# Reading a Phosphatase Interface, One Substitution at a Time

The target is a protein-tyrosine phosphatase from Lentisphaera, one of the enzymes that remove phosphate groups from tyrosines.

Target sequence: MMNILFVCNANSCRSPMAAAFFNHLCTQNKITGVAAVSAGTQAEEGAPASQLAVALMANLGVVIENHISRRVTAEMVSDCEAIFCMEKAQLNELTKDFPEAKEKARLLLTLLDSKLGVEDPVGGDDEMYQQCFLNMMPALAELSDRIIRSR

The binder is a minibinder of 66 residues, folded into three helices.

Starting binder sequence: MFREVRRFYRRLYREYGGYSEQARRVLRFFERMIDRADDDEDALQSLLPLLEFVEKRLERRARKRR

Backbone model:
Amino acid sequence: MMNILFVCNANSCRSPMAAAFFNHLCTQNKITGVAAVSAGTQAEEGAPASQLAVALMANLGVVIENHISRRVTAEMVSDCEAIFCMEKAQLNELTKDFPEAKEKARLLLTLLDSKLGVEDPVGGDDEMYQQCFLNMMPALAELSDRIIRSR
Amino acid sequence: MFREVRRFYRRLYREYGGYSEQARRVLRFFERMIDRADDDEDALQSLLPLLEFVEKRLERRARKRR
């Protein structure tokens, strides 16, 4: 099982959407042996996903309503093969707190040859959440394509 | 369902395929997903909400550039 970890700040919006949508892509493309999970560098343990993120994903047929926010742990870093951080701040904090992550982690948008981060939509309206997801979607699609090509 | 989804994709590609590298990557991804779905109606049906989502966002971006 290849485990992929998506990391944002709170684990309430960006990383839950990224992981759930990536798993959805794997199901739709019949990619087996791969699973994505998510965590946050500053997550409040046990908090639910943002309701706007839940609603957005539900409109796309992707379920995150049962998501539980979790802080990144050493076990998560050890158990995954790749880590994708939403912003430089999370990447820096992750690699400082978990040196093993240095070999596994990069910004999500480097999959599109971009140095940009994915801005936090929390506090915004549904348009901001939709834009956040659209910014991530091509990178998630590229990741799934790379896995397909590697097989 | 296959004709409807492929017709939707072809329209988006025609209208937005030249817009940006990001738009082209998204549209090529849809082409691959449609081809892999083949005649799997459940897989094809699941693509419609995502195609509609992408259409709405591409239309909004195109309007802002005008």

The site on the target is mostly helical. Its nonpolar residues include Phe21, Leu25, Leu60, Phe133, Leu134 and Met137. Around them are polar and acidic residues such as Gln28, Gln130, Gln131, Glu127 and Asp145. The binder meets this surface with helices 2 and 3. In the starting design, its Val26, Phe29, Leu50 and Phe53 cover nonpolar target residues, while its Arg32 and Arg36 pair with the target's Asp145 and its Arg60 with the target's Glu127.

Every structure and every effect on binding described here was computed by a structure prediction model, not measured in a laboratory.

## Helix 3 beside Gln28 and Met137

Problem: In helix 3, the binder's Ala43 lies near the target's Gln28 with only slight contact. Does alanine 43 to proline leave binding intact?

Solution: No, it is predicted to impair binding severely, and the starting design stands. The model finds no reliable placement for the mutant, so no new contacts can be read. Since the old contact was so small, the likelier cause is proline's poor fit within a helix.

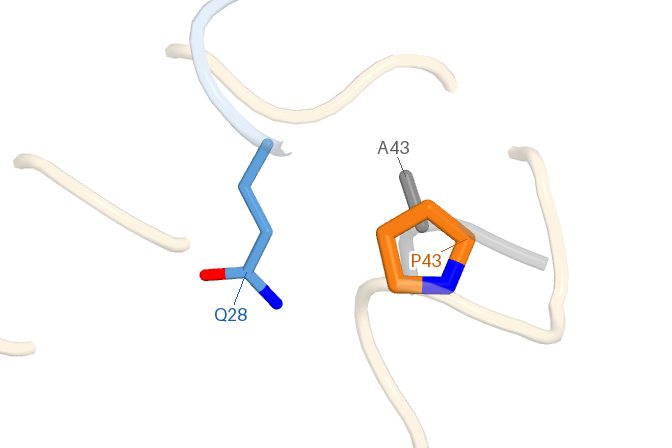
Alanine 43 to proline, with the old side chain gray, the new one orange and the target's Gln28 blue. Here and below, any dashes link polar atoms that lie close in one sampled model; a bond that most other predictions lack is treated as absent in the text.

Problem: Val54, also in helix 3, just reaches the target's Met137. Does valine 54 to proline favour binding or disfavour it?

Solution: It disfavours it strongly, by the model's estimate, so Val54 stays. Again the mutant has no dependable pose. Helix disruption is a plausible reason here too, as little direct contact was at stake.

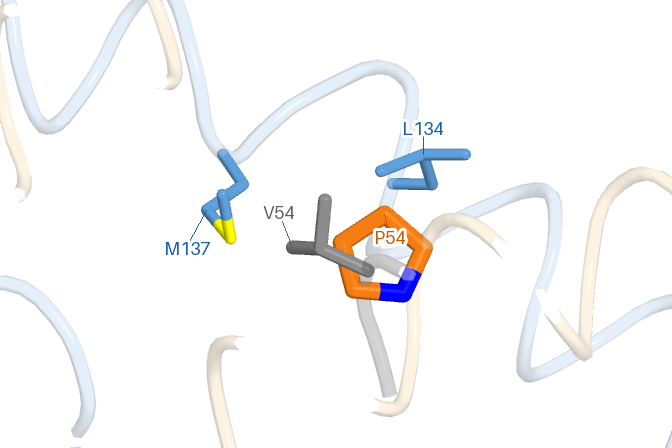
Valine 54 to proline, laid onto the earlier pose, with the target's Leu134 and Met137.

## Helix 2 over Met137, and the charged edge

Problem: Val26 in helix 2 rests against the target's Met137. Does valine 26 to alanine undermine what the best design so far already does well against the target?

Solution: Yes, the prediction is that it undermines it, and valine is kept. The mutant's pose is too uncertain to show what replaces the old contact. Alanine is smaller, so it probably covers less of the nonpolar Met137.

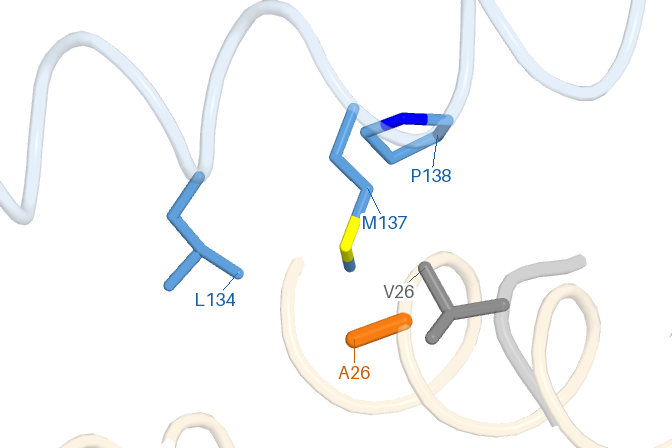
Valine 26 to alanine, with the target's Leu134, Met137 and Pro138.

Problem: Two substitutions come together: aspartate 40 to isoleucine, in the loop, and arginine 57 to lysine, in helix 3. Asp40 sits loosely by the target's Lys30. Arg57 lies against Gln130 and Leu134 of the target and hydrogen-bonds to its Gln131. What is the expected affinity change for the double mutant?

Solution: A decrease, so neither substitution is carried forward. The pose is unreliable, and the pair cannot be separated: the loss could come from either position or both.

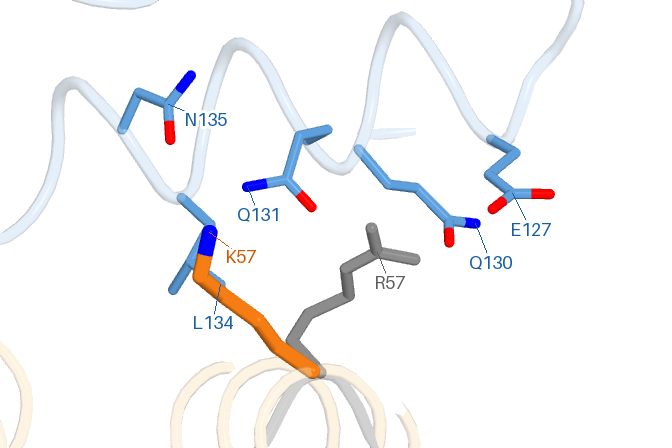
Arginine 57 to lysine, laid onto the earlier pose, with the target's Glu127, Gln130, Gln131, Leu134 and Asn135.

Problem: Arg36 in helix 2 forms a salt bridge with the target's Asp145 and lies along its Ile148. Does arginine 36 to isoleucine leave binding intact?

Solution: No, the model expects it to impair binding, and arginine remains. The new contacts cannot be trusted, but isoleucine has no charge to offer Asp145, which probably accounts for some of the loss.

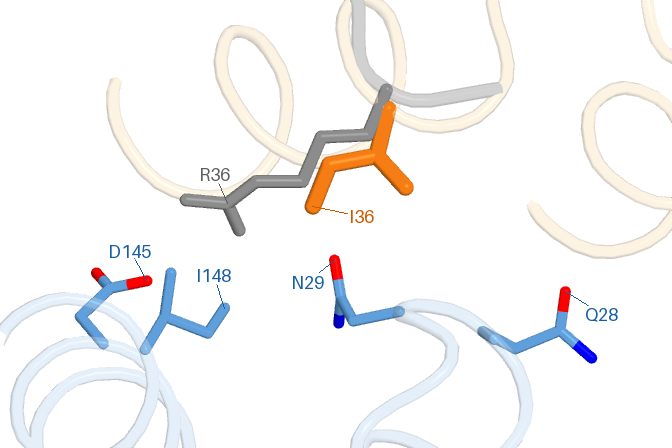
Arginine 36 to isoleucine, laid onto the earlier pose, with the target's Gln28, Asn29, Asp145 and Ile148.

Problem: Phe53 in helix 3 covers the target's Leu60, Gln130, Phe133 and Leu134. Does phenylalanine 53 to tyrosine favour binding or disfavour it?

Solution: It is predicted to disfavour it, so Phe53 stays. The mutant yields no trustworthy pose. Tyrosine keeps the ring but adds a polar hydroxyl, which may suit this largely nonpolar neighbourhood less well.

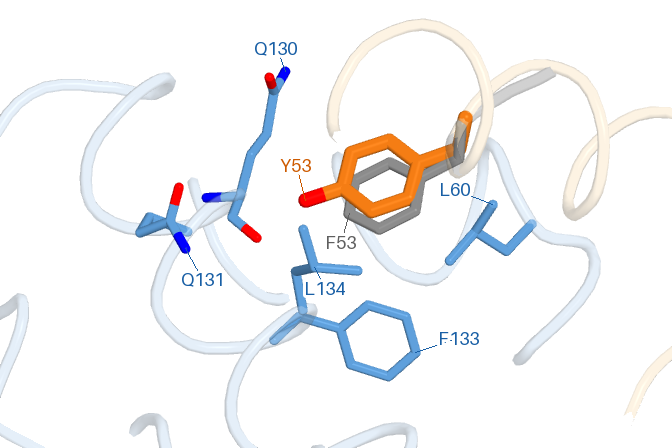
Phenylalanine 53 to tyrosine, laid onto the earlier pose, with the target's Leu60, Gln130, Gln131, Phe133 and Leu134.

## Helix 2 near Asn29, and helix 1 behind it

Problem: Met33 in helix 2 has only loose contact with the target's Leu25, Gln28 and Asn29. Does methionine 33 to glutamate undermine what the best design so far already does well against the target?

Solution: No, it builds on it: predicted binding improves, and Glu33 is carried forward. Glu33 hydrogen-bonds to the target's Asn29, and elsewhere the binder's Arg60 gains a hydrogen bond to Gln130. A polar side chain probably suits polar Asn29 better than methionine did.

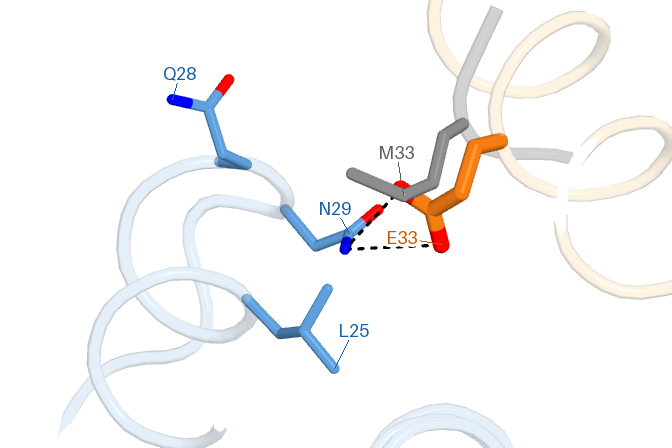
Methionine 33 to glutamate, with the target's Leu25, Gln28 and Asn29.

Problem: Now arginine 36 to proline, in helix 2, is paired with arginine 61 to alanine, in helix 3. Arg36 still holds Asp145 and Ile148 of the target, while Arg61 only grazes its Gln131. What is the expected affinity change for this double mutant?

Solution: A large decrease, and both arginines are retained. No confident contacts emerge. Position 36 loses its charge and gains a helix-unfriendly proline, a likely source of trouble, though the share due to position 61 is unknown.

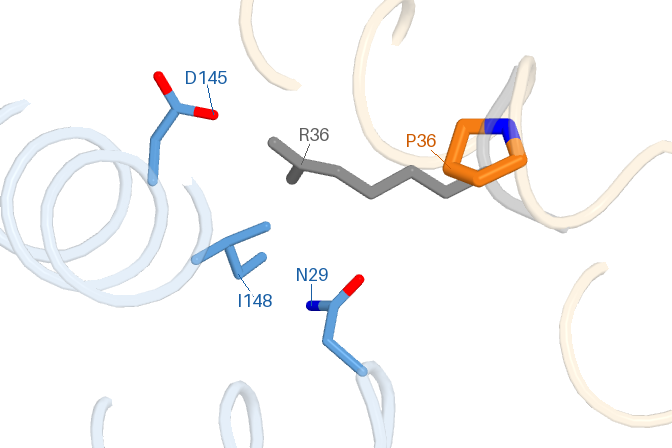
Arginine 36 to proline, laid onto the earlier pose, with the target's Asn29, Asp145 and Ile148.

Problem: Tyr13 belongs to helix 1 and has no lasting contact with the target. Does tyrosine 13 to histidine leave binding intact?

Solution: Yes, and the prediction is that it improves it, so His13 joins Glu33 in the best design so far. His13 does not touch the target either. The binder's Arg32 now also packs against Asp145, but the contacts do not show how a change at position 13 would bring that about.

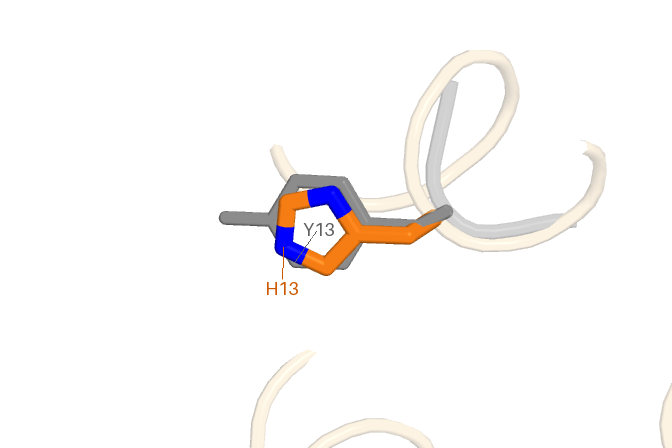
Tyrosine 13 to histidine, with no target residue close enough to be drawn.

## Phe53 and the polar contacts around it

Problem: Does phenylalanine 53 to glutamine favour binding or disfavour it?

Solution: It disfavours it strongly in the model, and phenylalanine stays. Gln53 hydrogen-bonds to the target's Gln131 and lies against Glu127 and Gln130, but contact with Leu60, Phe133 and Leu134 is gone. The whole pose shifts: the binder's Arg25 picks up a salt bridge with Glu142, while its Gln22 loses Leu134 and Asn135. The new polar contacts probably do not repay the lost nonpolar ones.

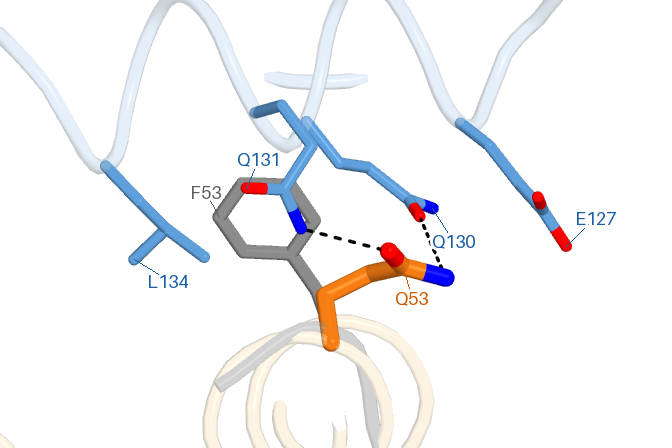
Phenylalanine 53 to glutamine, the old binder laid onto the new pose, with the target's Glu127, Gln130, Gln131 and Leu134.

Problem: Gln22 in helix 2 packs on the target's Leu134 and hydrogen-bonds to its Asn135. Does glutamine 22 to asparagine undermine what the best design so far already does well against the target?

Solution: Yes, by prediction it undermines it, and glutamine is kept. Asn22 has only faint contact with Leu134, Asn135 and Pro138. It carries the same amide on a shorter side chain, so reach is the probable problem.

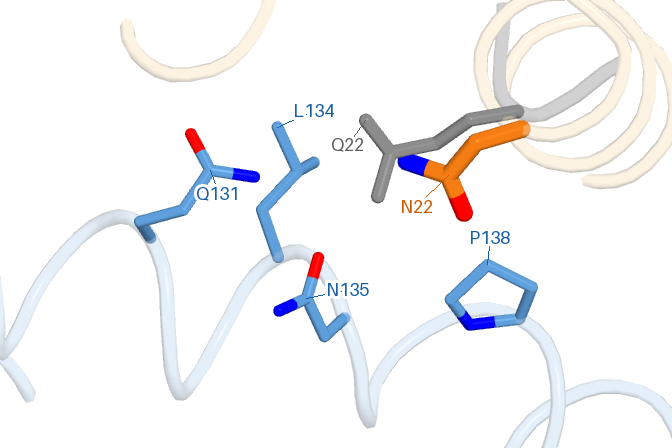
Glutamine 22 to asparagine, with the target's Gln131, Leu134, Asn135 and Pro138.

Problem: Aspartate 40 to serine is combined with phenylalanine 53 to leucine. What is the expected affinity change for the double mutant?

Solution: A large decrease, so the best design so far is unchanged. Ser40 has no steady target contact. Leu53 holds Gln130 and Leu134 but loses Leu60 and Phe133, perhaps because it is smaller than phenylalanine. Contacts from the binder's Gln22, Arg25 and Arg32 also drop away, and the two substitutions cannot be judged apart.

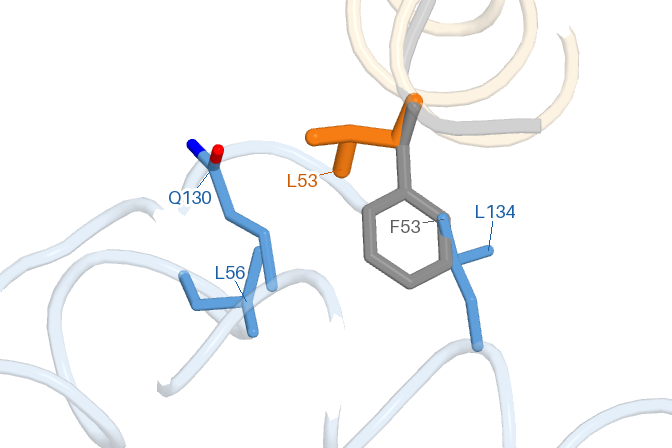
Phenylalanine 53 to leucine, the old binder laid onto the new pose, with the target's Leu56, Gln130 and Leu134.

Problem: Two helix 2 substitutions arrive as a pair: glutamine 22 to arginine and arginine 25 to serine. Arg25 hydrogen-bonds to the backbone of the target's Leu112 and packs on Leu112 and Pro138. Does the pair leave binding intact?

Solution: No, it is predicted to impair binding badly, and both original residues remain. The pose is too uncertain to read. Serine is far shorter than arginine and probably cannot replace its contacts, but the effect of Arg22 is not isolated.

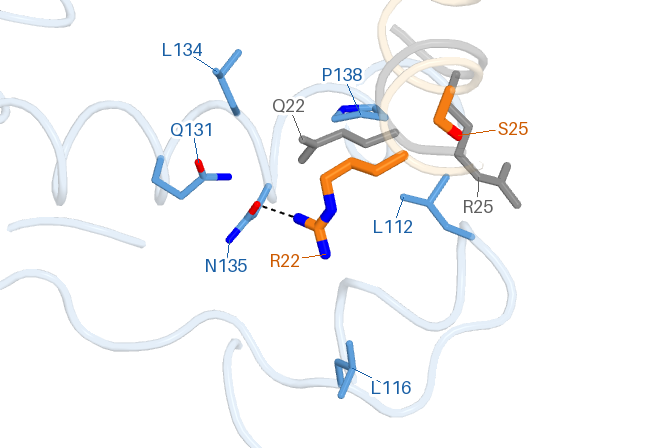
Glutamine 22 to arginine and arginine 25 to serine, with the target's Leu112, Leu116, Gln131, Leu134, Asn135 and Pro138.

Problem: Ser46 in helix 3 hydrogen-bonds to the target's Gln28. Does serine 46 to glycine favour binding or disfavour it?

Solution: It disfavours it, and the predicted loss is large, so serine stays. Gly46 merely brushes Gln28. With no side chain, it cannot supply the hydroxyl that probably made the original hydrogen bond.

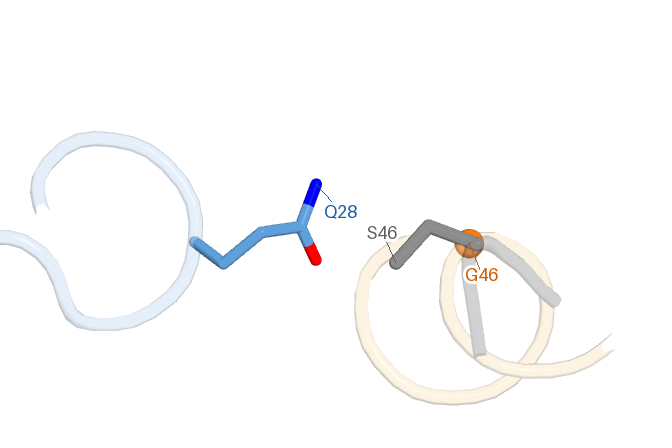
Serine 46 to glycine, with the target's Gln28.

## Along helix 3, and out to the ends of the binder

Problem: Proline 49 to arginine and arginine 57 to phenylalanine are made together in helix 3. Pro49 packs on the target's Leu60; Arg57 packs on Gln130 and Leu134 and hydrogen-bonds to Gln130 and Gln131. Does this pair undermine what the best design so far already does well against the target?

Solution: No, it builds on it: the model predicts a large improvement, and both substitutions are carried forward. Arg49 reaches the target's Asn59 as well as Leu60. Phe57 gives up the hydrogen bonds but packs on Gln130, Gln131 and Leu134. Elsewhere, the binder's Gln22 now bonds to Gln131, and its Val26 gains Leu134. An aromatic ring plausibly suits Leu134, yet the gain belongs to the pair, not to either residue alone.

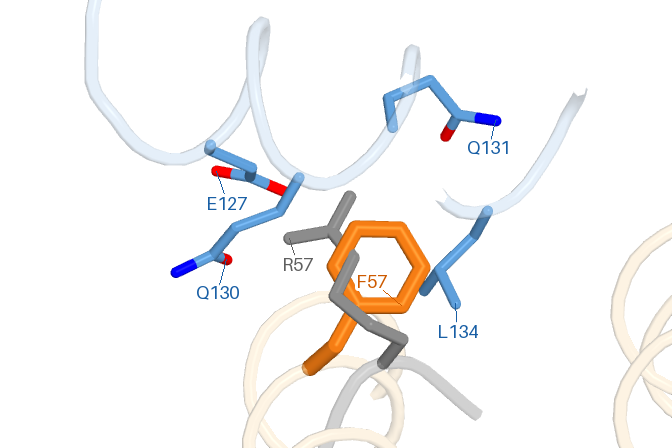
Arginine 57 to phenylalanine, with the target's Glu127, Gln130, Gln131 and Leu134.

Problem: Arg6 is in helix 1, out of contact with the target. What is the expected affinity change for the arginine 6 to valine mutant?

Solution: None to speak of, and Arg6 is kept. Val6 makes no target contact either, which fits the flat prediction.

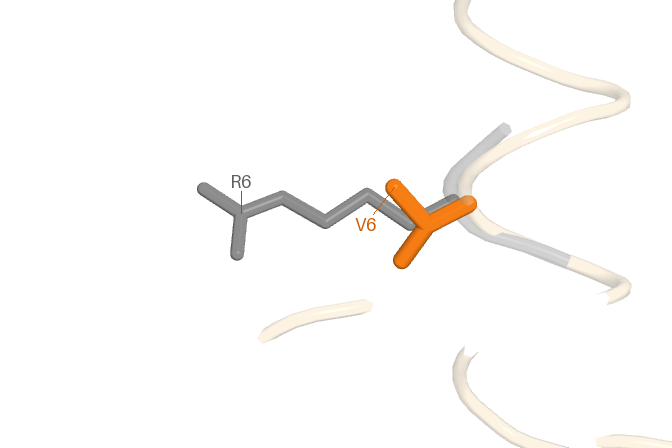
Arginine 6 to valine, with no target residue close enough to be drawn.

Problem: Arginine 36 to tyrosine is joined to phenylalanine 53 to leucine. Does the double mutant leave binding intact?

Solution: No, the prediction is a severe impairment, and neither substitution is adopted. Tyr36 packs on the target's Asn29 and Ile148 but loses the salt bridge with Asp145. Leu53 still touches all the target residues Phe53 did, so its contact list alone explains little. The lost charge pairing is a likely contributor, but the two effects remain entangled.

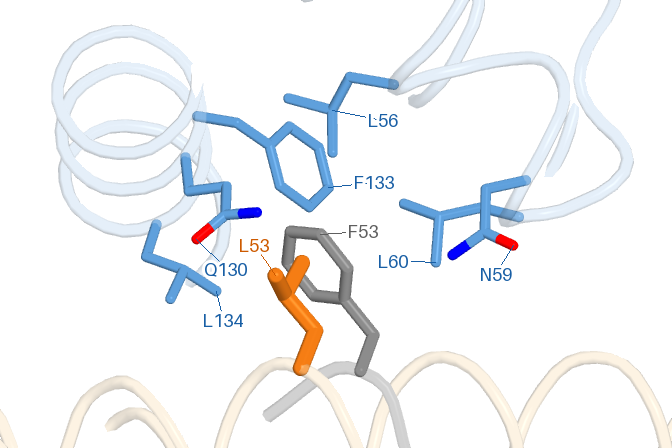
Phenylalanine 53 to leucine, with the target's Leu56, Asn59, Leu60, Gln130, Phe133 and Leu134.

Problem: Glu4, near the start of helix 1, makes no steady target contact. Does glutamate 4 to arginine favour binding or disfavour it?

Solution: Neither, it seems from the prediction, and glutamate stays. Even a reversed charge matters little here, presumably because the residue is away from the target.

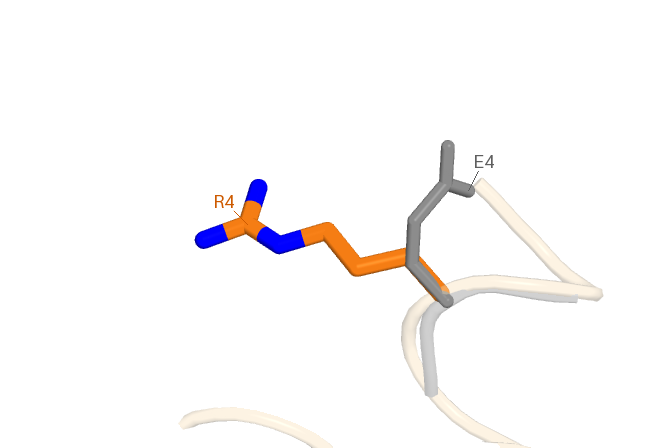
Glutamate 4 to arginine, with no target residue close enough to be drawn.

Problem: Val26 now packs on both Leu134 and Met137 of the target. Does valine 26 to glutamate undermine what the best design so far already does well against the target?

Solution: Yes, it is predicted to undermine it greatly, and valine remains. Glu26 keeps Leu134 but loses Met137, and several contacts elsewhere disappear, including the binder's Arg60 salt bridge with Asp126. A charged side chain is probably a poor match for this nonpolar patch.

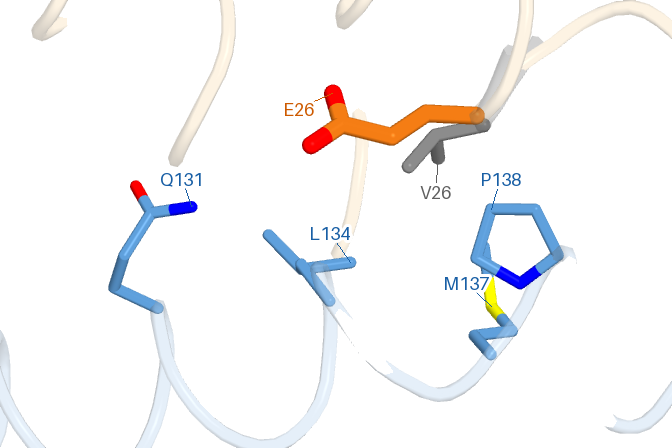
Valine 26 to glutamate, with the target's Gln131, Leu134, Met137 and Pro138.

## The final complex

The best design overall carries His13, Glu33, Arg49 and Phe57, and is predicted to bind far better than the starting design.

Final binder sequence: MFREVRRFYRRLHREYGGYSEQARRVLRFFEREIDRADDDEDALQSLLRLLEFVEKFLERRARKRR

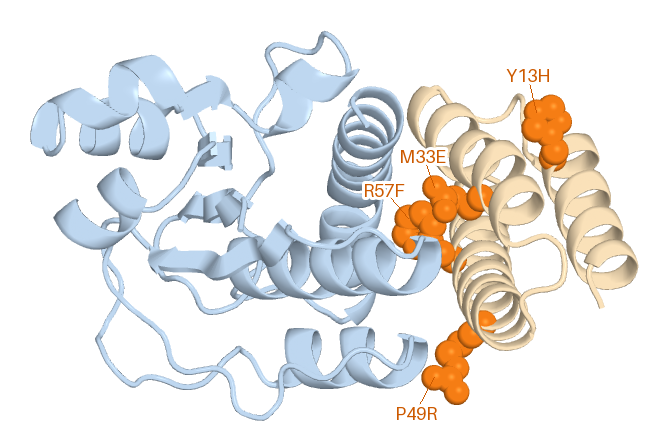
The whole final complex, target pale blue and binder pale orange, with the side chains that differ from the start as orange spheres.

## What this target wants from a binder

The predictions favor a nonpolar centre with polar and charged partners around it. At position 53, they favor phenylalanine: tyrosine and glutamine each cost predicted binding alone, and leucine appeared only in losing pairs. Position 26 wants valine's nonpolar bulk, as both smaller alanine and charged glutamate fared worse.

Around that centre, the target's Asp145 calls for a positive charge, and arginine 36 outperformed every replacement, though two of the three came with other changes. Gln22 and Ser46 deserve keeping for their polar contacts, and glutamate at 33 suits the target's Asn29. Arg49 and Phe57 are favored as a pair; their separate worth is unknown, as are the separate effects of changing Asp40, Arg25 or Arg61.

Avoid proline within helices 2 and 3 at the positions tried, even where target contact is slight. Helix 1 seems more tolerant at positions 4 and 6, but the predicted gain from His13 is a reminder that a residue can matter without touching the target, for reasons the contacts do not reveal.